Side-chain swaps in a minibinder against restriction modification subunit S2B

The starting design is a 72-residue minibinder that lays two helices, joined by a loop, against restriction modification enzyme subunit S2B from Mycoplasmoides pneumoniae.

Target sequence: MLIKRFKIKDICDIKRGRVISKLYIKNNPGEFPVYSSATVNNGEIGKIKDCDFNGEYVTWTTDGAQAGSVFYRNGQFNATNVCGILKVKSDEINTKFLAYALRLETPKFVNYACPIPKLMQGILAEIELDFPPLQIQEKIATILDTFPS

Starting design: EEEEEEELERRRKEKEEKIFKKIMDLVKEYEKENKEDDEEYDKKLEKYIRYLVKNFVKYEKKEEKEEEERKQ

Co-folded model of the target and the binder:
Amino acid sequence: MLIKRFKIKDICDIKRGRVISKLYIKNNPGEFPVYSSATVNNGEIGKIKDCDFNGEYVTWTTDGAQAGSVFYRNGQFNATNVCGILKVKSDEINTKFLAYALRLETPKFVNYACPIPKLMQGILAEIELDFPPLQIQEKIATILDTFPS
Amino acid sequence: EEEEEEELERRRKEKEEKIFKKIMDLVKEYEKENKEDDEEYDKKLEKYIRYLVKNFVKYEKKEEKEEEERKQ
Repeated sequence: MLIKRFKIKDICDIKRGRVISKLYIKNNPGEFPVYSSATVNNGEIGKIKDCDFNGEYVTWTTDGAQAGSVFYRNGQFNATNVCGILKVKSDEINTKFLAYALRLETPKFVNYACPIPKLMQGILAEIELDFPPLQIQEKIATILDTFPS
Repeated sequence: EEEEEEELERRRKEKEEKIFKKIMDLVKEYEKENKEDDEEYDKKLEKYIRYLVKNFVKYEKKEEKEEEERKQ
């Protein structure tokens, strides 16, 4: 058994959301959440008809006071242009474990020198994390899920 | 305020140990089934799991404090 170290770009496909205005959300109500930069309500700022993503993902806030916030997503959703999206592309990585591990590390990489804090895709892609074997990742994630604050 | 903060820290340490023990119990059971006997690996894994759990508990404390401040 080994603990392996990977860069995010080597284990994930990385995307950014699209512009979804508050006016669009108001005028196009539906069932699918829209995630942006907020952390309240699990990051959801509304629900629309569209569904840009479906499946297991990790999202992070790229811009704003909450830049570097990381969430696990599983289902159908949308993301705005201040929300980055990670899709695990390695069969050695558990998506939920990645969300837990990454959210502890991103604060170190947020750029506070700009008027608006940022964690841009180019910086996030180079973050390195340690991963135990997949089944240990799954056990850790399962236990952490059972201990809400 | 100082006494209250000390008690909250004790409770968080207890939570940290409880989570850590539950994870380590499952990990040790998994390792027995997979016949891995590498003491150096086991020490690294245990240290890594301790780090994750400690920071998970810290992360929740930070979020709770920020949530309370927004409500005020």

The binder's first helix runs along the target helix bearing I136, K139, I140 and I143 and reaches F147 beyond it. Binder E36 in the loop and Y41 in the second helix meet the target's N-terminus. The second helix continues through L45, Y48, L52, F56 and Y59, crossing a largely hydrophobic target surface that includes I3, P132, F97, Y100 and L104.

All structures and effects on binding here are computed, not measured, and reflect how a structure prediction model judges the interface. Each variant is built on and compared with the parent sequence, meaning the best design so far.

Once I19M/L45F is made, the predicted interaction with the target is undermined. Binder M19 keeps the contact with target F147 and adds L144. Binder F45 stays against target I3 but trades I136 for M1 and P132, while binder V27 also loses I136. The bulky ring may disturb the fit around that residue, though the swaps cannot be judged separately. Neither is kept.

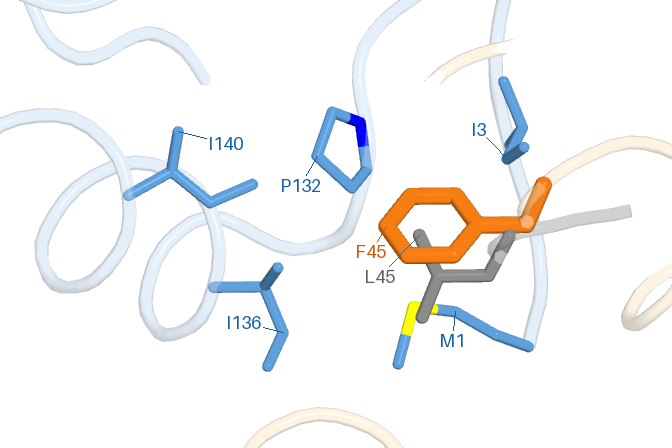
L45F near target M1, I3, P132 and I136, with the old side chain gray, the new one orange and target residues blue. The close-ups each come from a single predicted structure, whose polar contacts are dashed; a bond that most other predictions lack is treated as absent in the text.

Carrying Y41F, the binder is predicted to interact more strongly than the parent sequence does. The tyrosine reached only target M1 and L2, whereas phenylalanine also meets I3, P133 and I136. A hydroxyl is costly to bury without a hydrogen-bond partner, so removing it probably lets the ring settle among these nonpolar side chains. Y41F joins the parent sequence.

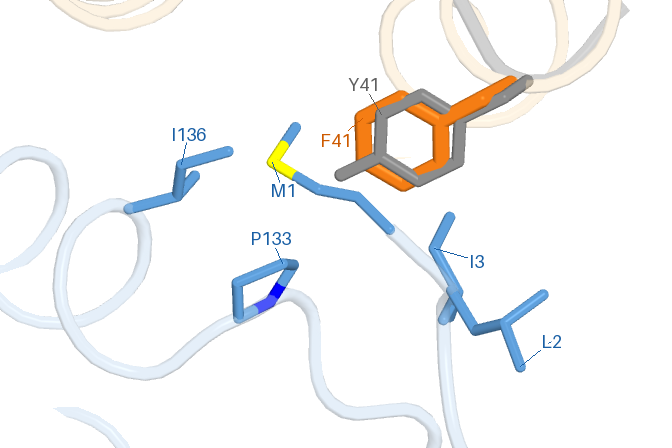
Y41F with target M1, L2, I3, P133 and I136.

The thing to know about L45F/R70H is that it greatly weakens the modelled interaction. Binder F45 retains target I3 and I136 and adds P132, and binder H70 meets target V40 where arginine only grazed T39. However, binder F41 loses target P133 and I136. Two neighboring rings may be competing for space, although R70H could share the cost. Both swaps are dropped.

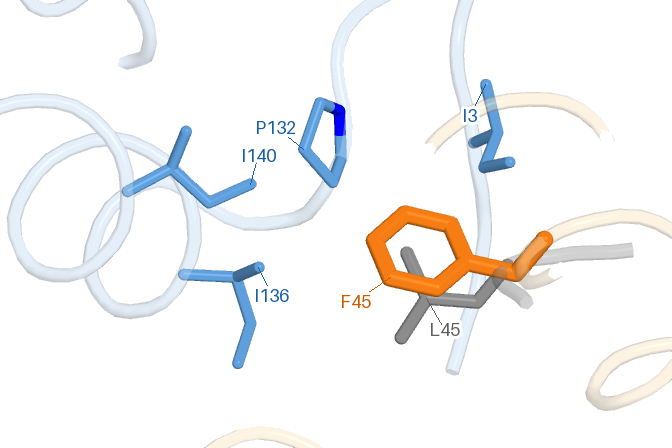
L45F with target I3, P132, I136 and I140.

With I23L/E31I in place, the predicted interaction is severely undermined. Binder L23 still touches target I140 and I143, and binder I31 touches target M1 as the glutamate did. The losses lie elsewhere, as binder F41 leaves target I136 and binder I49 leaves target I140. A change in side-chain shape may shift how the helices sit, but which swap matters is unresolved. The parent sequence stands.

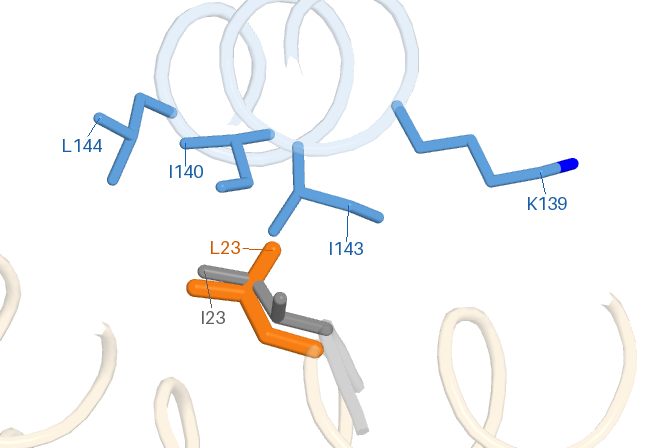
I23L with target K139, I140, I143 and L144.

The variant carrying L52N/E60L forms a far weaker computed interaction than the parent sequence. Binder L52 rested against target I140, and E60 skimmed target F147, P148 and S149. Neither replacement holds a steady contact, and the binder adopts a different pose. Putting a polar amide on a hydrophobic face is a plausible cause, though E60L is not excluded. The pair is discarded.

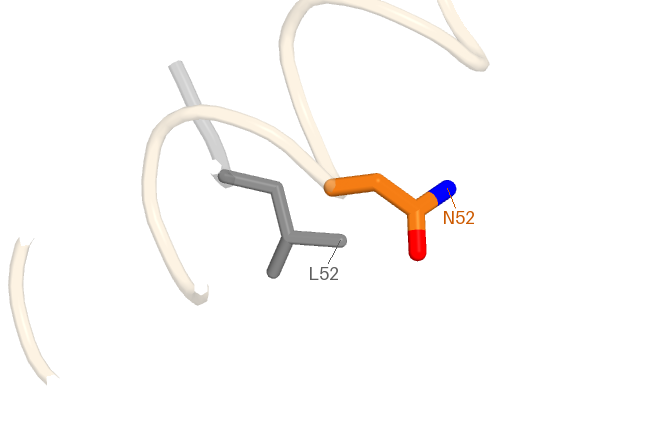
L52N, with the old binder laid onto the new pose and no target residue close enough to be drawn.

D38Y sharply weakens the predicted interaction. The aspartate in the binder's loop only brushed target M1, and the tyrosine finds no lasting contact. So small a change in contacts does not explain the result. Aspartate often stabilizes turns and the starts of helices, and it may do so here. D38 stays.

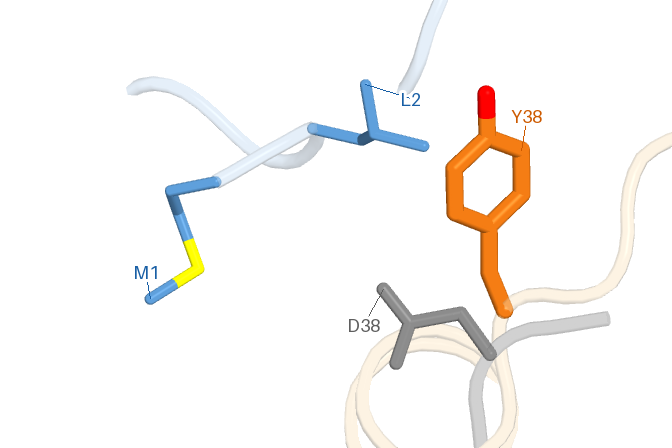
D38Y with target M1 and L2.

Once I23F is made, the modelled interaction is badly undermined. The ring keeps target I140 and I143 and adds L144, but binder K18 and K22 lose target F147, and binder V27 loses target I136. These losses fall on both sides of the swap, suggesting that the larger side chain props the first helix away from the target. Isoleucine is retained.

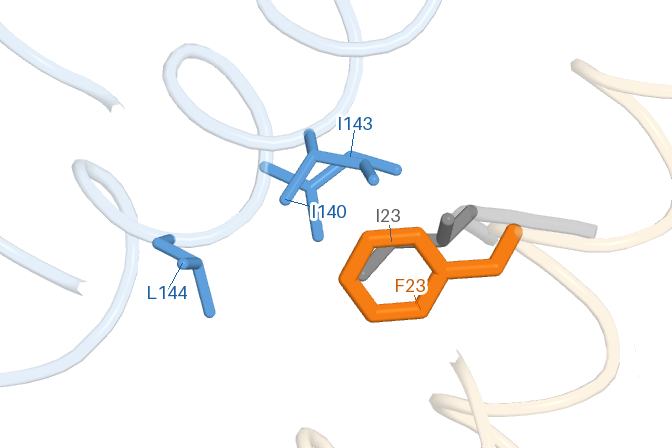
I23F with target I140, I143 and L144.

Carrying F41N, the binder is expected to interact far more weakly than the parent sequence. Asparagine touches target M1 and hydrogen-bonds to its backbone, but gives up L2, I3, P133 and I136. Binder L45 and Y48 also lose target I136 and P132, respectively. The hydrogen bond appears to be poor compensation for the nonpolar surface that the ring covered, and F41 remains.

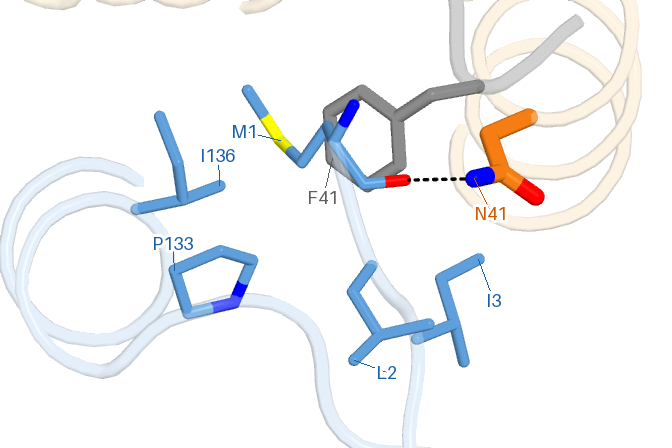
F41N with target M1, L2, I3, P133 and I136.

E60K leaves the predicted interaction essentially alone. The lysine lies against target F147, where the glutamate lightly touched F147, P148 and S149, and binder R70 gains a hydrogen bond to target T39. Tolerance of a charge reversal suggests that this position at the rim does not depend on a particular charge. With no clear gain, the swap is not adopted.

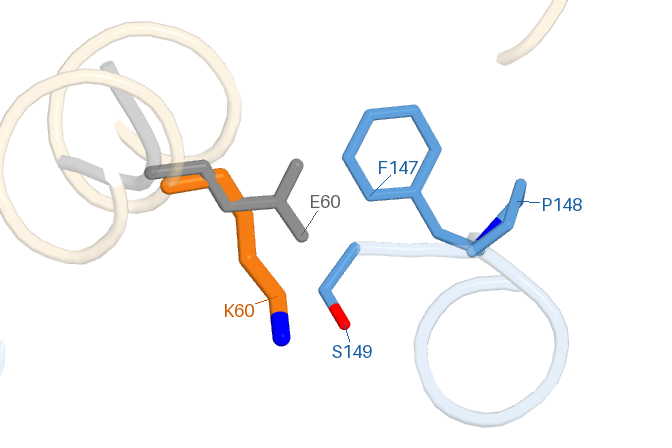
E60K with target F147, P148 and S149.

Once E36W/L45I is made, the computed interaction is undermined. Binder W36 touches target M1 just as the glutamate did, finding no new partner for its large ring. Binder I45 keeps target I3 but loses I136, as does binder F41. Isoleucine branches closer to the backbone than leucine and may fill this space less well, though the tryptophan could also contribute. Neither swap carries forward.

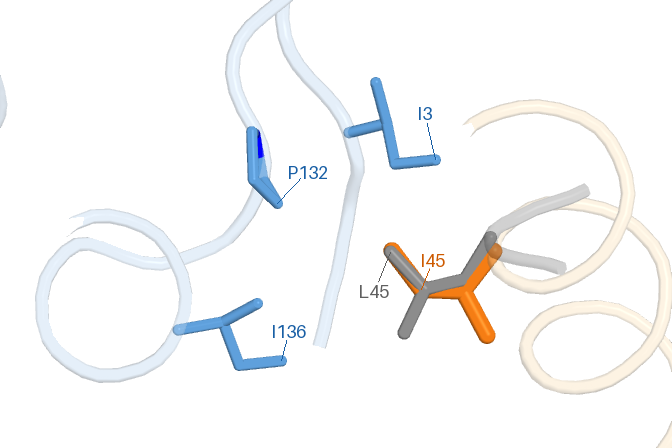
L45I with target I3, P132 and I136.

The binder carrying E36D/F41Y forms a weaker predicted interaction than the parent sequence. The shorter D36 no longer holds target M1. Restoring tyrosine at binder position 41 cuts its contacts back to target M1 and L2, and binder L45 loses target I136. This agrees with the earlier comparison of Y41 and F41, although any added cost of E36D is unknown. The parent sequence is unchanged.

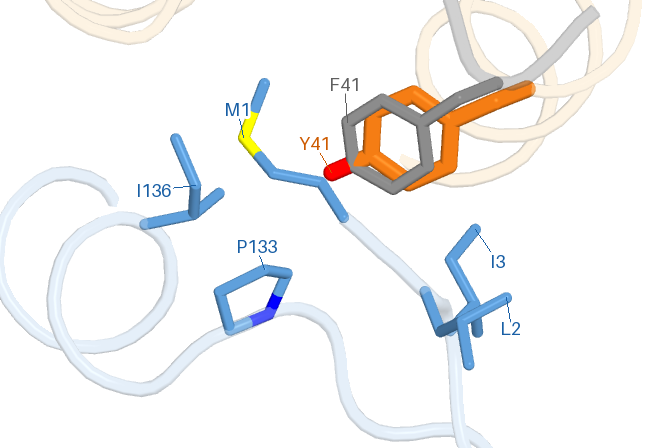
F41Y with target M1, L2, I3, P133 and I136.

L52A drastically weakens the modelled interaction. Leucine bore against target I140, and with alanine in its place the model cannot position the binder reliably, so no new contacts can be read. This isolated swap supports the suspicion raised by L52N/E60L: the middle of the second helix seems to need a sizable hydrophobic side chain. L52 is kept.

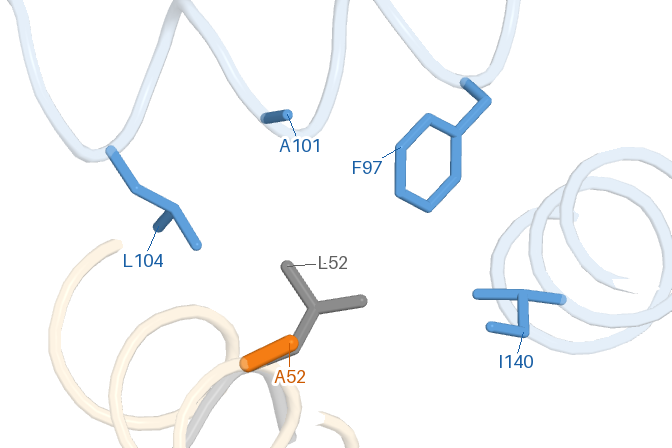
L52A with target F97, A101, L104 and I140.

With N55M/E63K in place, the predicted interaction is strengthened. Binder position 55 touches target L104 before and after, while position 63 has no stable target contact in either form. Binder Y48 gains target I3, and binder Y51 loses its hydrogen bond to target E105. Flexible, nonpolar methionine should suit a leucine neighbor better than asparagine does, but the lysine might also help through overall charge or helix stability. Both swaps enter the parent sequence, with the credit undivided.

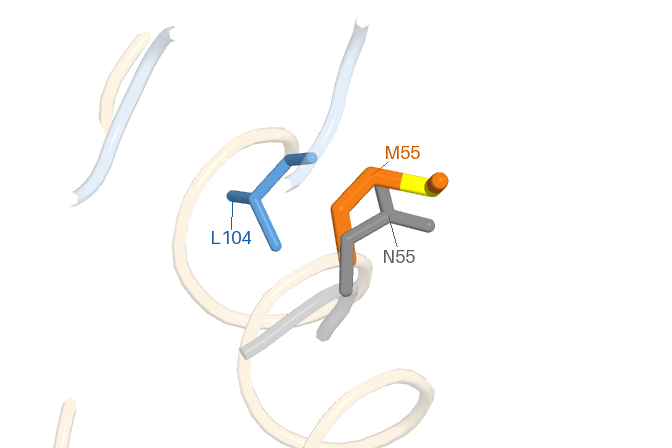
N55M with target L104.

Carrying K58R/E60F, the binder has a much weaker computed interaction than the parent sequence. Binder position 58 stays clear of the target. Binder E60, which in this parent hydrogen-bonds to the backbone of target S149, gives way to a ring against P148 and S149, and binder K22 loses target F147. Since lysine was tolerated at position 60, the lost hydrogen bond is an incomplete explanation. This rim may prefer a flexible polar residue, or K58R may contribute. Both are rejected.

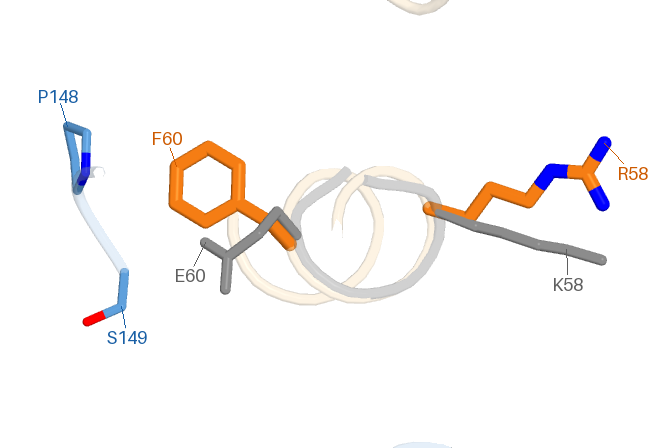
E60F and K58R with target P148 and S149.

The thing to know about K18S is that it leaves the predicted interaction about where it was. Lysine and serine alike make only glancing contact with target F147, so the long, charged side chain probably contributes little at this edge of the binder. The parent sequence keeps K18.

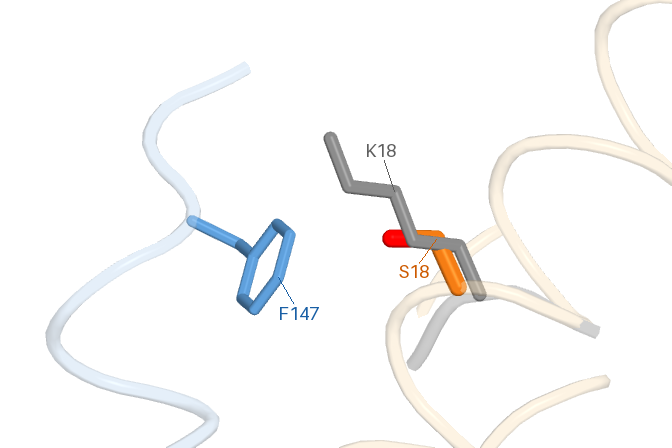
K18S with target F147.

Once Y48I is made, the modelled interaction is heavily undermined. The tyrosine spanned target I3, F97, D130 and P132 and hydrogen-bonded to the backbone of D130. Isoleucine retains only I3, and binder L52 loses target I140. Hydrophobicity alone seems insufficient here, since isoleucine has neither the ring's reach nor its hydroxyl. Y48 stays.

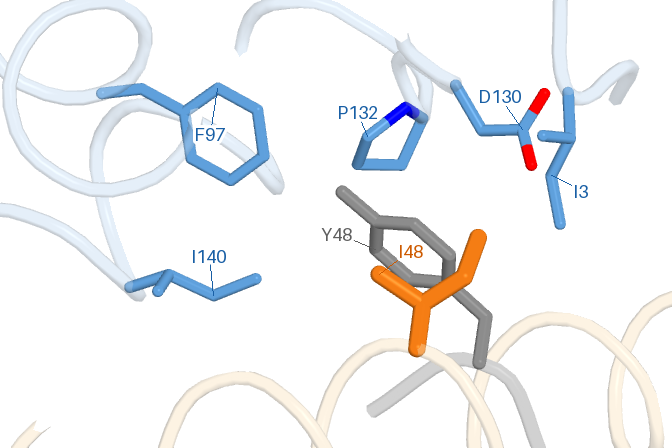
Y48I with target I3, F97, D130, P132 and I140.

The variant carrying K22I/I23Y is predicted to interact far more weakly than the parent sequence. Binder K22 lay along target I143 and F147, and I23 against I140 and I143. After the swaps, the model finds no dependable placement for the binder. Crowding by an aromatic ring would fit the result with I23F, but the loss of lysine's long side chain may matter too. Neither swap is kept.

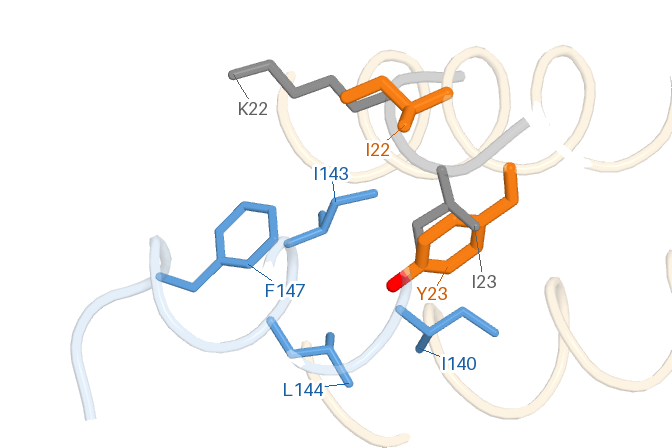
I23Y and K22I with target I140, I143, L144 and F147.

The best design overall carries Y41F/N55M/E63K. Its predicted interaction is far stronger than that of the starting design, and its interface is modelled with confidence.

Final design: EEEEEEELERRRKEKEEKIFKKIMDLVKEYEKENKEDDEEFDKKLEKYIRYLVKMFVKYEKKKEKEEEERKQ

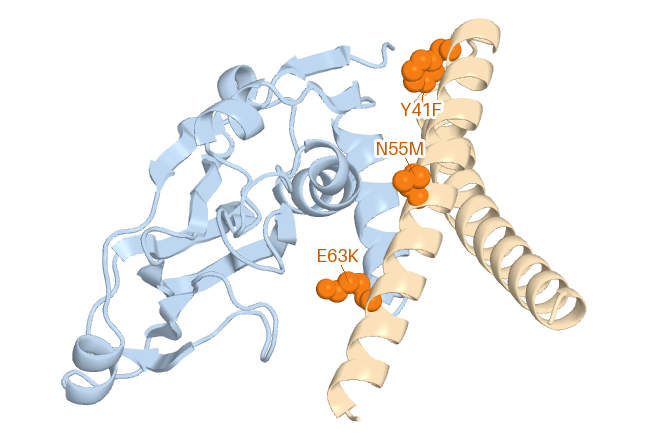
The whole final complex, with the target pale blue, the binder pale orange and the side chains that differ from the start as orange spheres.

For this target, the predictions favor a closely fitted hydrophobic face built around binder positions 23, 41, 48 and 52. They favor isoleucine at 23 against target I140 and I143, phenylalanine at 41 between the target's N-terminus and P133 and I136, and leucine at 52 against target F97 and I140. At 48 they favor tyrosine, which combines ring contacts with a hydrogen bond to the target's D130 backbone. Leucine at 45 and methionine at 55, the latter together with K63, also belong to the favored set, though neither position was varied alone. Binder F56 and Y59 extend the face toward target Y100 and L104 but remain untested.

The rim is more permissive, accepting serine at binder position 18 and either charge at 60, although the predictions favor keeping D38 in the loop. They argue against aromatic bulk at 23 and probably 45, a polar group at 41, a short aliphatic side chain at 48, and a small or polar one at 52. An added contact is most promising when the neighboring side chains can keep theirs, especially around target I136 and I140.